Fitting a nanobody to an acidic site on a DUF2750 protein

A surface rich in aspartate and glutamate is costly to cover, because carboxylates give up their water reluctantly. A binder must pair these charges or leave them solvated, while also satisfying the nonpolar side chains and backbone groups between them. The target here, a DUF2750 domain-containing protein from Bacillota, poses this problem at a site where acidic loops flank short strands.

The target sequence is: MINKELEAVIKLPANKRYEYFIKKVVDFEEVWGLYHDGWAISQDDTGKMLMPFWPKKEFAELCSIEEWSDYTPKSIDLDEFINDWLPGIKKDGYKLSIFWNNNDSAVLEVDTLLRDLETELEKY

The starting nanobody sequence is: QVQLQESGGGLVQPGGSLRLSCAASGFTFSDYRMYWVRQAPGEGREWVSVINREGETLYYADSVKGRFTIARDNVKNTLYLLMDSLKSDDTAVYYCAAFYASKNGKAGRLHWGQGTQVTVSS

This is the structural model for those sequences.
Amino acid sequence: MINKELEAVIKLPANKRYEYFIKKVVDFEEVWGLYHDGWAISQDDTGKMLMPFWPKKEFAELCSIEEWSDYTPKSIDLDEFINDWLPGIKKDGYKLSIFWNNNDSAVLEVDTLLRDLETELEKY
Amino acid sequence: QVQLQESGGGLVQPGGSLRLSCAASGFTFSDYRMYWVRQAPGEGREWVSVINREGETLYYADSVKGRFTIARDNVKNTLYLLMDSLKSDDTAVYYCAAFYASKNGKAGRLHWGQGTQVTVSS
């Protein structure tokens, strides 16, 4: 059974799900991806490659359908995400797909996410 | 099993031309978007070009526009990169990559070839 938070959050517009992502990732100090012999990827309408990430296991799990049906949620420590993952993702020419809900996501550059995470971290 | 094998790399002088090929097997080639990607030593990956299932080019990297042409042959299950007016900056390992372009175009899995070396040197 999906709890009330899950139901409310997945219906939010992508920009609001992005704000939720920033707050929860900093609060819980972890980021979720989907994994099966490699990390899940997606693309935008122009063919630019995206790496998808979620704020909680349950949200990633809801997206393990169709092409990702054999993928499972896997967590990444926030410090590792900021210091190792994001620089590597930028170096490899990927953009980010934040909080895909089987309909849309927030699509953005690595540097935008880094700035927003740093801003949220200043609150602690 | 998805298999991608690049060929056609080598040493070429500046201003020269080269044709890369990528032979595909183990999957329905015509269902996949195909990419050329290159990586020079110590550099990140550069996504050179993508071609959709129907053979329509979606983009070229700015660094190669007007000099490179991506093409595919869905009968021979082969992807091509025609490279003209080569410069030293084009020196890299070139990979083909295959992405399943579902109807929504969002979720997928990327498969990589082993790469072929292109060296542009005087």

All structures and binding effects described here, however plausible, are computed predictions and have not been measured. Numbering is sequential along each chain and follows no antibody scheme.

In the starting model, binder Arg33 and Tyr35 of CDR1 hydrogen-bond to target Gln43, while framework Trp47 lies against target Met49, Gly93 and Tyr94. CDR3 supplies further packing and forms salt bridges to target Asp45 and Asp70. Each step makes replacements in the parent, the best design so far, and these are carried forward only if they improve on it.

The first step is Phe99Leu, which weakens the predicted interaction relative to the parent. Phe99, in CDR3, rests against target Ser42, Gln43 and Met49. The variant cannot be placed reliably on the target, so its contacts are unknown. Leucine is nonpolar but smaller and branched, which suggests that the broad face of the ring matters.

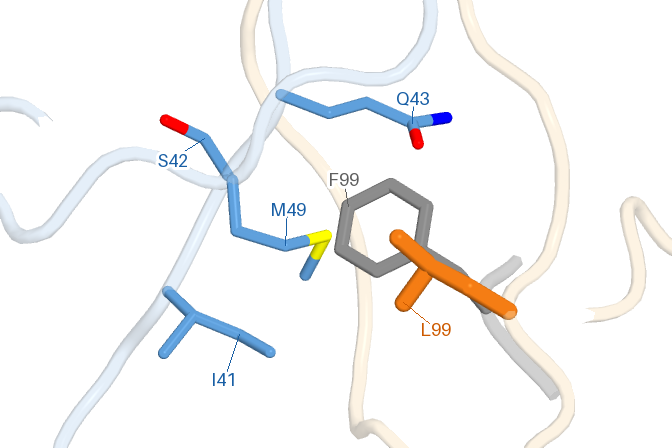
Phe99Leu is shown with the old side chain in gray, the new one in orange, and target Ile41, Ser42, Gln43 and Met49 in blue. The close-ups each come from a single predicted structure, whose polar contacts are dashed; the discussion ignores those that don't recur across predictions.

With Phe99Tyr+Gly108Pro, the binder is expected to bind far less tightly. In the parent, the backbone of CDR3 Gly108 hydrogen-bonds to target Trp68. Proline restricts backbone geometry, while tyrosine adds a hydroxyl to an already packed ring. Either could be harmful, and no dependable model of the complex is available to distinguish them.

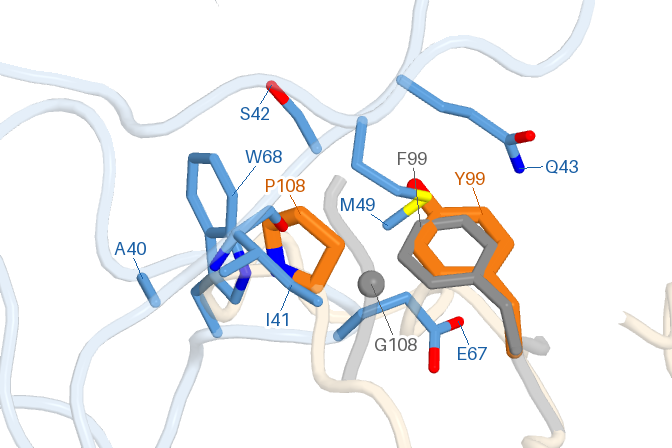
Phe99Tyr+Gly108Pro is laid onto the parent's pose near target Gln43, Met49 and Trp68.

Arg109Lys+Leu110Met yields a binder predicted to grip the target less firmly than the parent. In CDR3, Arg109 pairs with target Asp70, and Leu110 lies against target Ile41 and Met49. The new arrangement is uncertain, but since charge and nonpolar character are both preserved, side-chain shape probably matters at one or both positions.

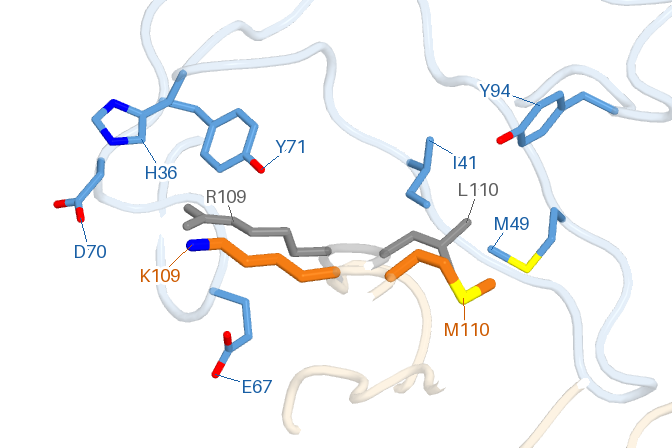
Arg109Lys+Leu110Met appears with target Ile41, Met49 and Asp70.

Relative to the parent, Ala107Trp makes the computed interaction weaker. Alanine at this CDR3 position nestles against target Trp68. An indole offers much more nonpolar surface, but that helps only where there is room for it. Crowding is a reasonable inference, although the variant has no well-defined binding geometry to confirm it.

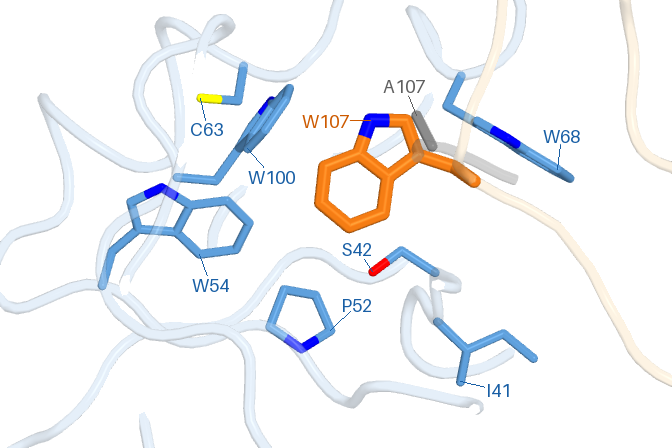
Ala107Trp appears with target Ile41, Trp54, Trp68 and Trp100.

With Arg109Gly, binding is expected to be far looser. Glycine cannot make the salt bridge to target Asp70, and it also leaves the loop more flexible. The complex is too uncertain to separate these effects, but the single replacement indicates that arginine contributes substantially here.

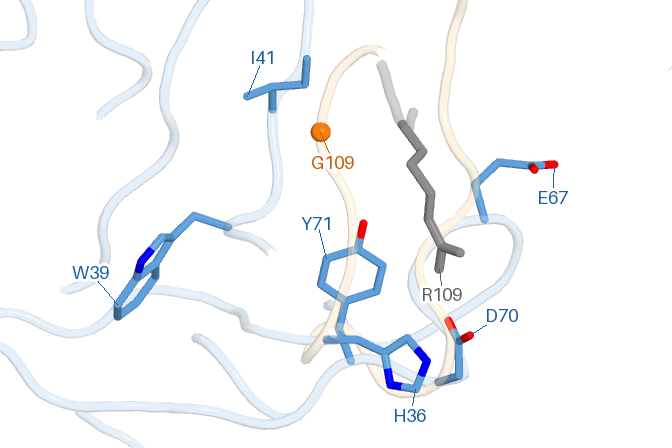
Arg109Gly is laid onto the parent's pose near target Glu67, Asp70 and Tyr71.

Gly105Leu yields a binder with a weaker predicted grip than the parent. This CDR3 glycine only grazes target Gln43, and the variant's placement is unresolved, so contacts do not explain the loss. The loop may need a conformation or a clearance that glycine allows.

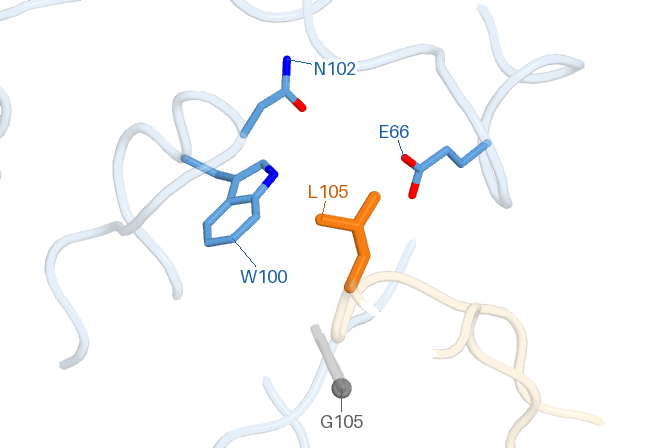
Gly105Leu is laid onto the parent's pose near target Glu66, Trp100 and Asn102.

Tyr100Arg makes the modelled interaction neither appreciably stronger nor weaker, and the parent stays. Tyr100 of CDR3 lies against target Glu67, whereas arginine scarcely reaches it and forms no salt bridge. Meanwhile, binder Ser102 gains packing against target Glu66, and the backbone of binder Lys103 hydrogen-bonds to the same residue. These gains may offset the loss. Placing a positive charge near a carboxylate does not guarantee an ion pair.

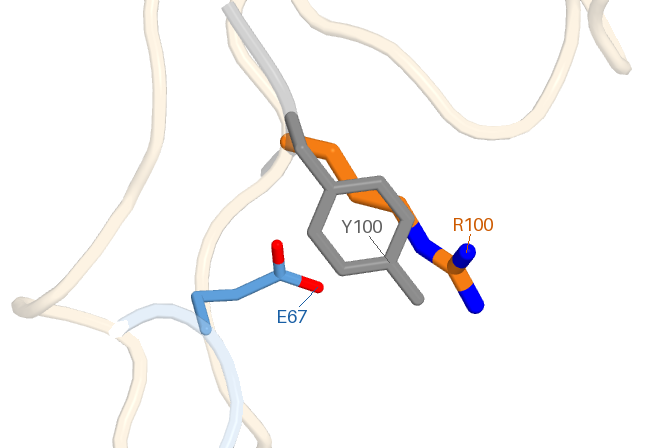
Tyr100Arg appears with target Glu67.

With Tyr59Thr+Phe99Gln, the binder is expected to bind much less tightly. Tyr59 of CDR2 skims target Thr46, Gly47 and Lys48, while Phe99 is well packed. Exchanging that phenyl ring for a polar amide plausibly costs nonpolar contact, consistent with the result for leucine. However, no reliable structure emerges, and the threonine may share responsibility.

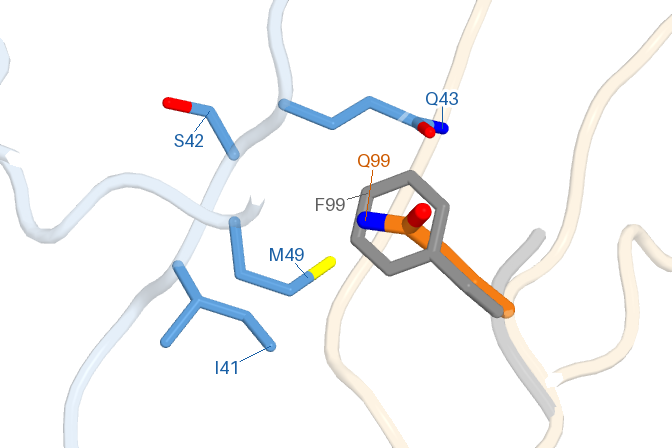
Phe99Gln is laid onto the parent's pose near target Ile41, Ser42, Gln43 and Met49.

Arg33Tyr yields a binder predicted to grip the target far more firmly, and it becomes the parent. Arginine at this CDR1 position both hydrogen-bonds to target Gln43 and lies against it, while tyrosine keeps only the packing. Elsewhere, binder Leu58 now meets target Thr46, and binder Lys106 adds packing against target Gln43. A rigid, neutral ring may seat the neighbouring loops better and cost less to desolvate than a guanidinium group. Even on an acidic target, a positive charge with no salt bridge can be worth giving up.

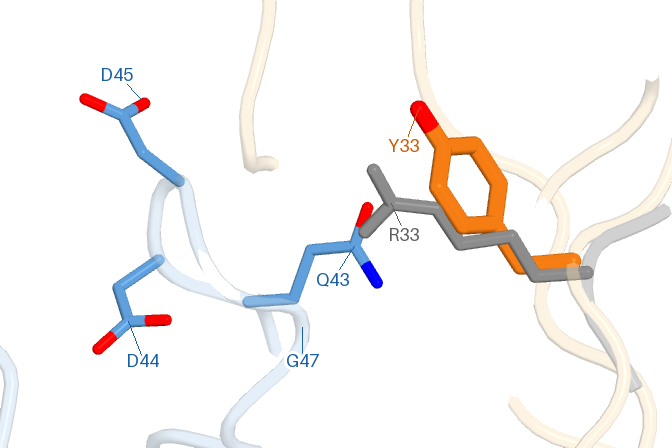
Arg33Tyr appears with target Gln43, Asp44, Asp45 and Gly47.

Relative to this parent, Ser102Gly+Lys106Leu makes the predicted interaction stronger, and both CDR3 replacements are carried forward. Leu106 retains the backbone-to-backbone hydrogen bond with target Gln43 and the packing against target Asp44 and Trp100. It gives up lysine's packing against target Gln43 and its salt bridge to target Asp45. Ser102 brushes target Glu66 and Glu67, and glycine brushes only the latter.

The contacts alone therefore do not explain the gain. An exposed salt bridge is often worth little, and leucine may cover the target's tryptophan with less loss of flexibility. Alternatively, glycine may relax the loop. Neither replacement can be credited separately.

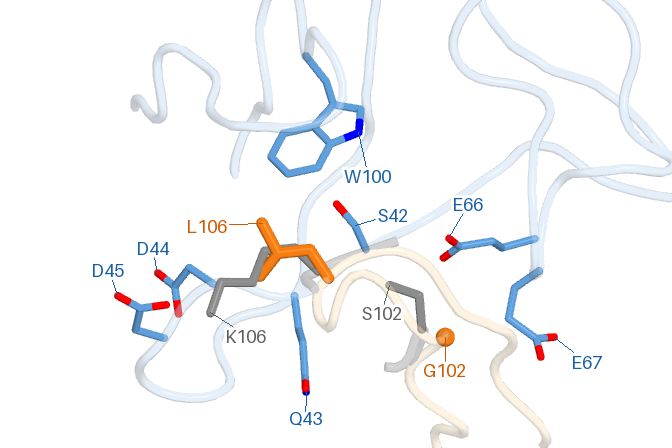
Ser102Gly+Lys106Leu appears with target Gln43, Asp44, Asp45, Glu67 and Trp100.

With Leu58Asn+Gly108Phe, the binder is expected to bind far less tightly. In the current parent, Leu58 of CDR2 rests on target Thr46, and Gly108 only lightly touches target Ile41, Glu67 and Trp68. Asparagine may forfeit a nonpolar contact, and phenylalanine may crowd CDR3. Both ideas remain inferences, since the variant settles into no trustworthy position.

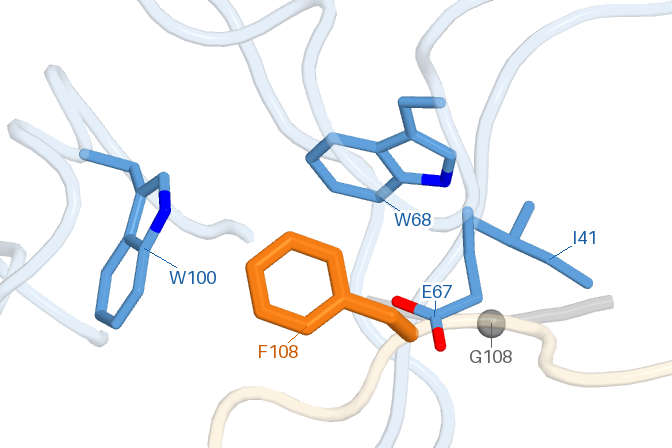
Gly108Phe appears with target Ile41, Glu67, Trp68 and Trp100.

Tyr100Trp yields a binder computed to hold the target less firmly than the parent. Both rings lie against target Glu67, so the contacts offer no explanation. Because arginine is tolerated here in an earlier parent, the cost may come from the wide, rigid indole more than from losing tyrosine.

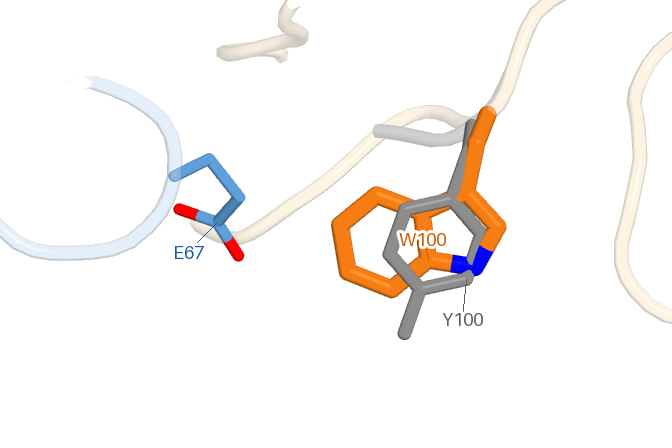
Tyr100Trp appears with target Glu67.

Compared with the parent, Tyr35His+Gly105His makes the modelled interaction much weaker. Tyr35 hydrogen-bonds to target Gln43 and the backbone of target Gly47, and lies against target Gly47 and Met49. The shorter histidine keeps the other contacts but loses both with that glycine, and binder Tyr59 loses its packing there too. His105, like the residue it replaces, merely grazes target Gln43. The contacts point toward position 35, although the earlier result for Gly105Leu cautions against blaming it alone.

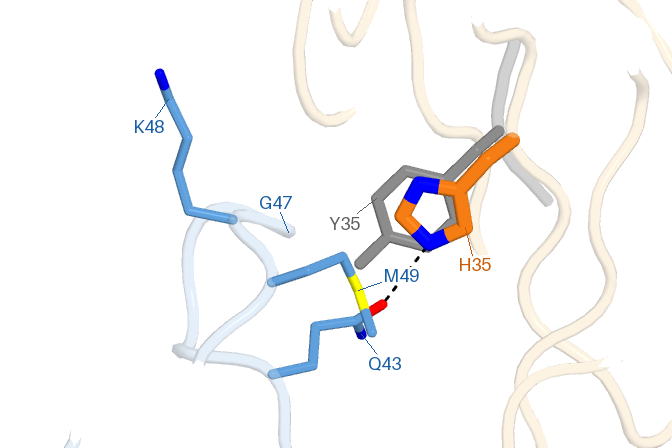
Tyr35His appears with target Gln43, Gly47, Lys48 and Met49.

With Gly108Leu, binding is expected to be far looser. Leucine makes only glancing contact with target Glu67 and Tyr71, while its neighbours change partners. Binder Asn104 and Leu106 gain packing against target Trp100 and Glu67, respectively. Binder Ala107 trades its packing against target Trp68 for a backbone hydrogen bond, and binder Tyr100 loses its hold on target Glu67. The added side chain appears to disturb CDR3 while contributing little itself.

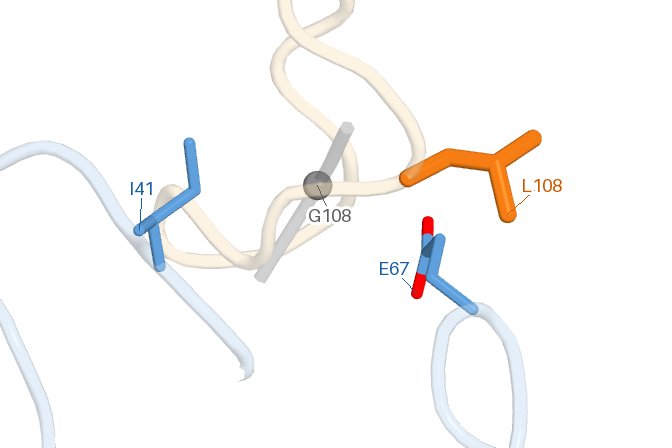
Gly108Leu appears with target Ile41 and Glu67.

Tyr35Gln+Gly102Pro yields a binder with a far weaker predicted grip than the parent. Glutamine can form hydrogen bonds but lacks the ring that lies against target Gly47 and Met49. Gly102 hardly touches target Glu67, yet proline there could redirect CDR3. Without a credible bound structure or separate variants, the loss cannot be apportioned.

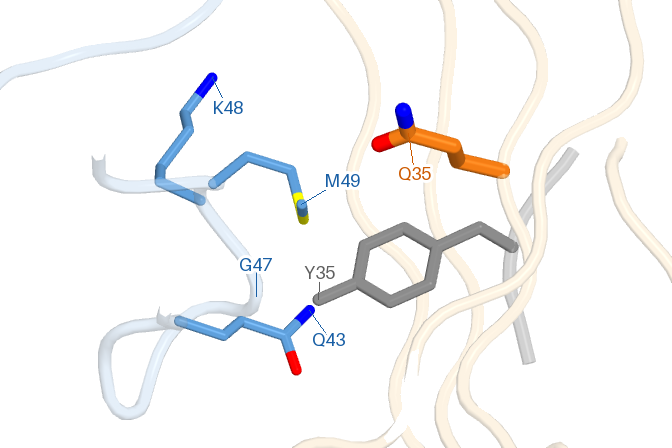
Tyr35Gln appears with target Gln43, Gly47, Lys48 and Met49.

Relative to the parent, Lys103Ser+Asn104Glu makes the computed interaction weaker. In CDR3, Lys103 lies along target Glu66, which serine scarcely reaches. Asn104 brushes target Glu66 and Trp100, whereas glutamate finds no steady partner. Together the replacements remove a positive charge and add a negative one beside an acidic loop, so repulsion plausibly compounds the lost packing.

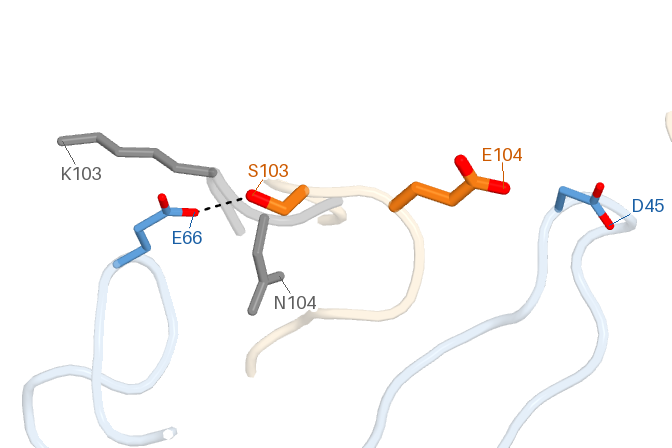
Lys103Ser+Asn104Glu appears with target Asp45 and Glu66, with the parent laid onto the variant's pose.

With Leu58Asn+Gly108Tyr, the binder is expected to bind much less tightly. The leucine that meets target Thr46 is again removed, and a ring again replaces the glycine beside target Ile41 and Glu67. The new contacts cannot be assigned with confidence. Gly108Leu suggests that bulk at position 108 could suffice, but the effect of Leu58Asn alone is unknown.

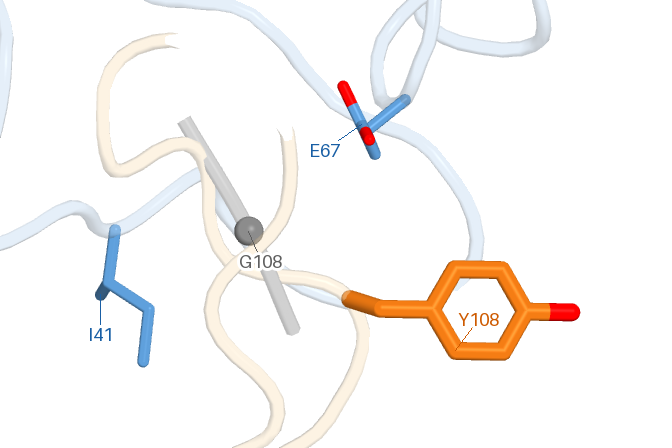
Gly108Tyr appears with target Ile41 and Glu67.

Gly108Lys yields a binder predicted to grip less firmly than the parent. Unlike glycine, lysine forms a salt bridge with target Asp70, along with packing and a backbone hydrogen bond to target Tyr71. Binder Asn104 gains contact with target Trp100, and the backbone of binder Ala107 hydrogen-bonds to target Ile41 and Trp68. Yet, as with leucine, binder Tyr100 and Ala107 lose their packing against target Glu67 and Trp68. The new polar contacts may explain why lysine costs less than leucine, but they apparently do not repay the disturbance.

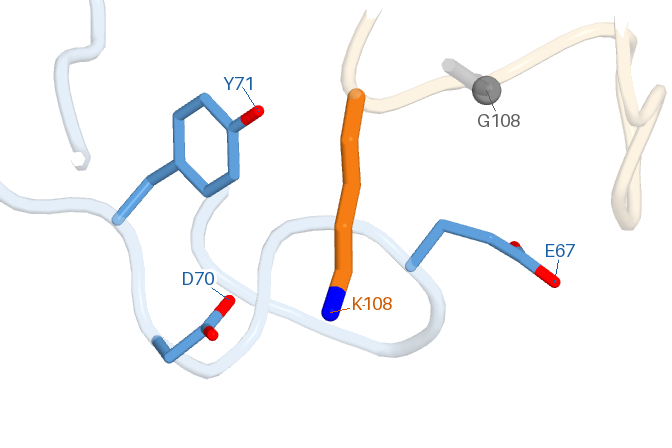
Gly108Lys appears with target Glu67, Asp70 and Tyr71, with the parent laid onto the variant's pose.

The best design of the series carries Arg33Tyr+Ser102Gly+Lys106Leu. It is predicted to bind far more tightly than the starting nanobody, and its interface is modelled with moderate confidence.

Its sequence is: QVQLQESGGGLVQPGGSLRLSCAASGFTFSDYYMYWVRQAPGEGREWVSVINREGETLYYADSVKGRFTIARDNVKNTLYLLMDSLKSDDTAVYYCAAFYAGKNGLAGRLHWGQGTQVTVSS

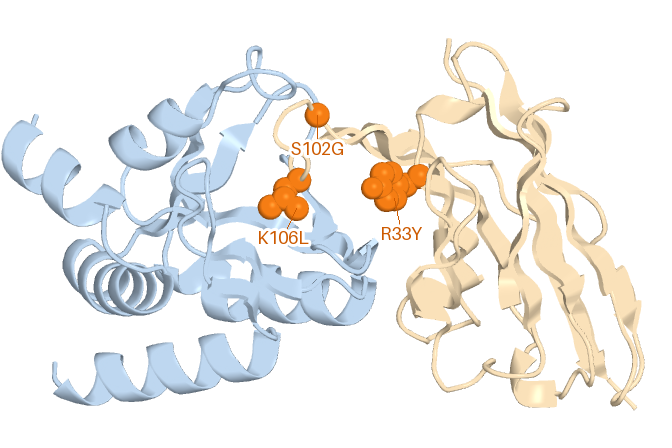
The final complex shows the target in pale blue and the binder in pale orange, with side chains that differ from the start as orange spheres.

For this target, the predictions favor a group of aromatic side chains around target Gln43 and Met49. Binder Tyr33 is strongly preferred to arginine, and Phe99 to leucine. Tyr35 combines packing with hydrogen bonds that reach the backbone of target Gly47, although it is varied only alongside other positions. Binder Leu58 and Tyr59 cover target Thr46 through Lys48, while framework Arg45 and Trp47, never varied, engage target Lys91 through Tyr94.

In the rest of CDR3, the predictions favor Leu106 together with Gly102, and small residues at 105, 107 and 108. They support keeping Leu110 against target Ile41, and Tyr100, Lys103 and Arg109 along the target's acidic loop, where that arginine hydrogen-bonds to the backbone of target Glu67 in the final model. They disfavor tryptophan at binder position 100, a shift toward negative charge near target Glu66, and added bulk at the small CDR3 positions, even when that bulk brings a new salt bridge.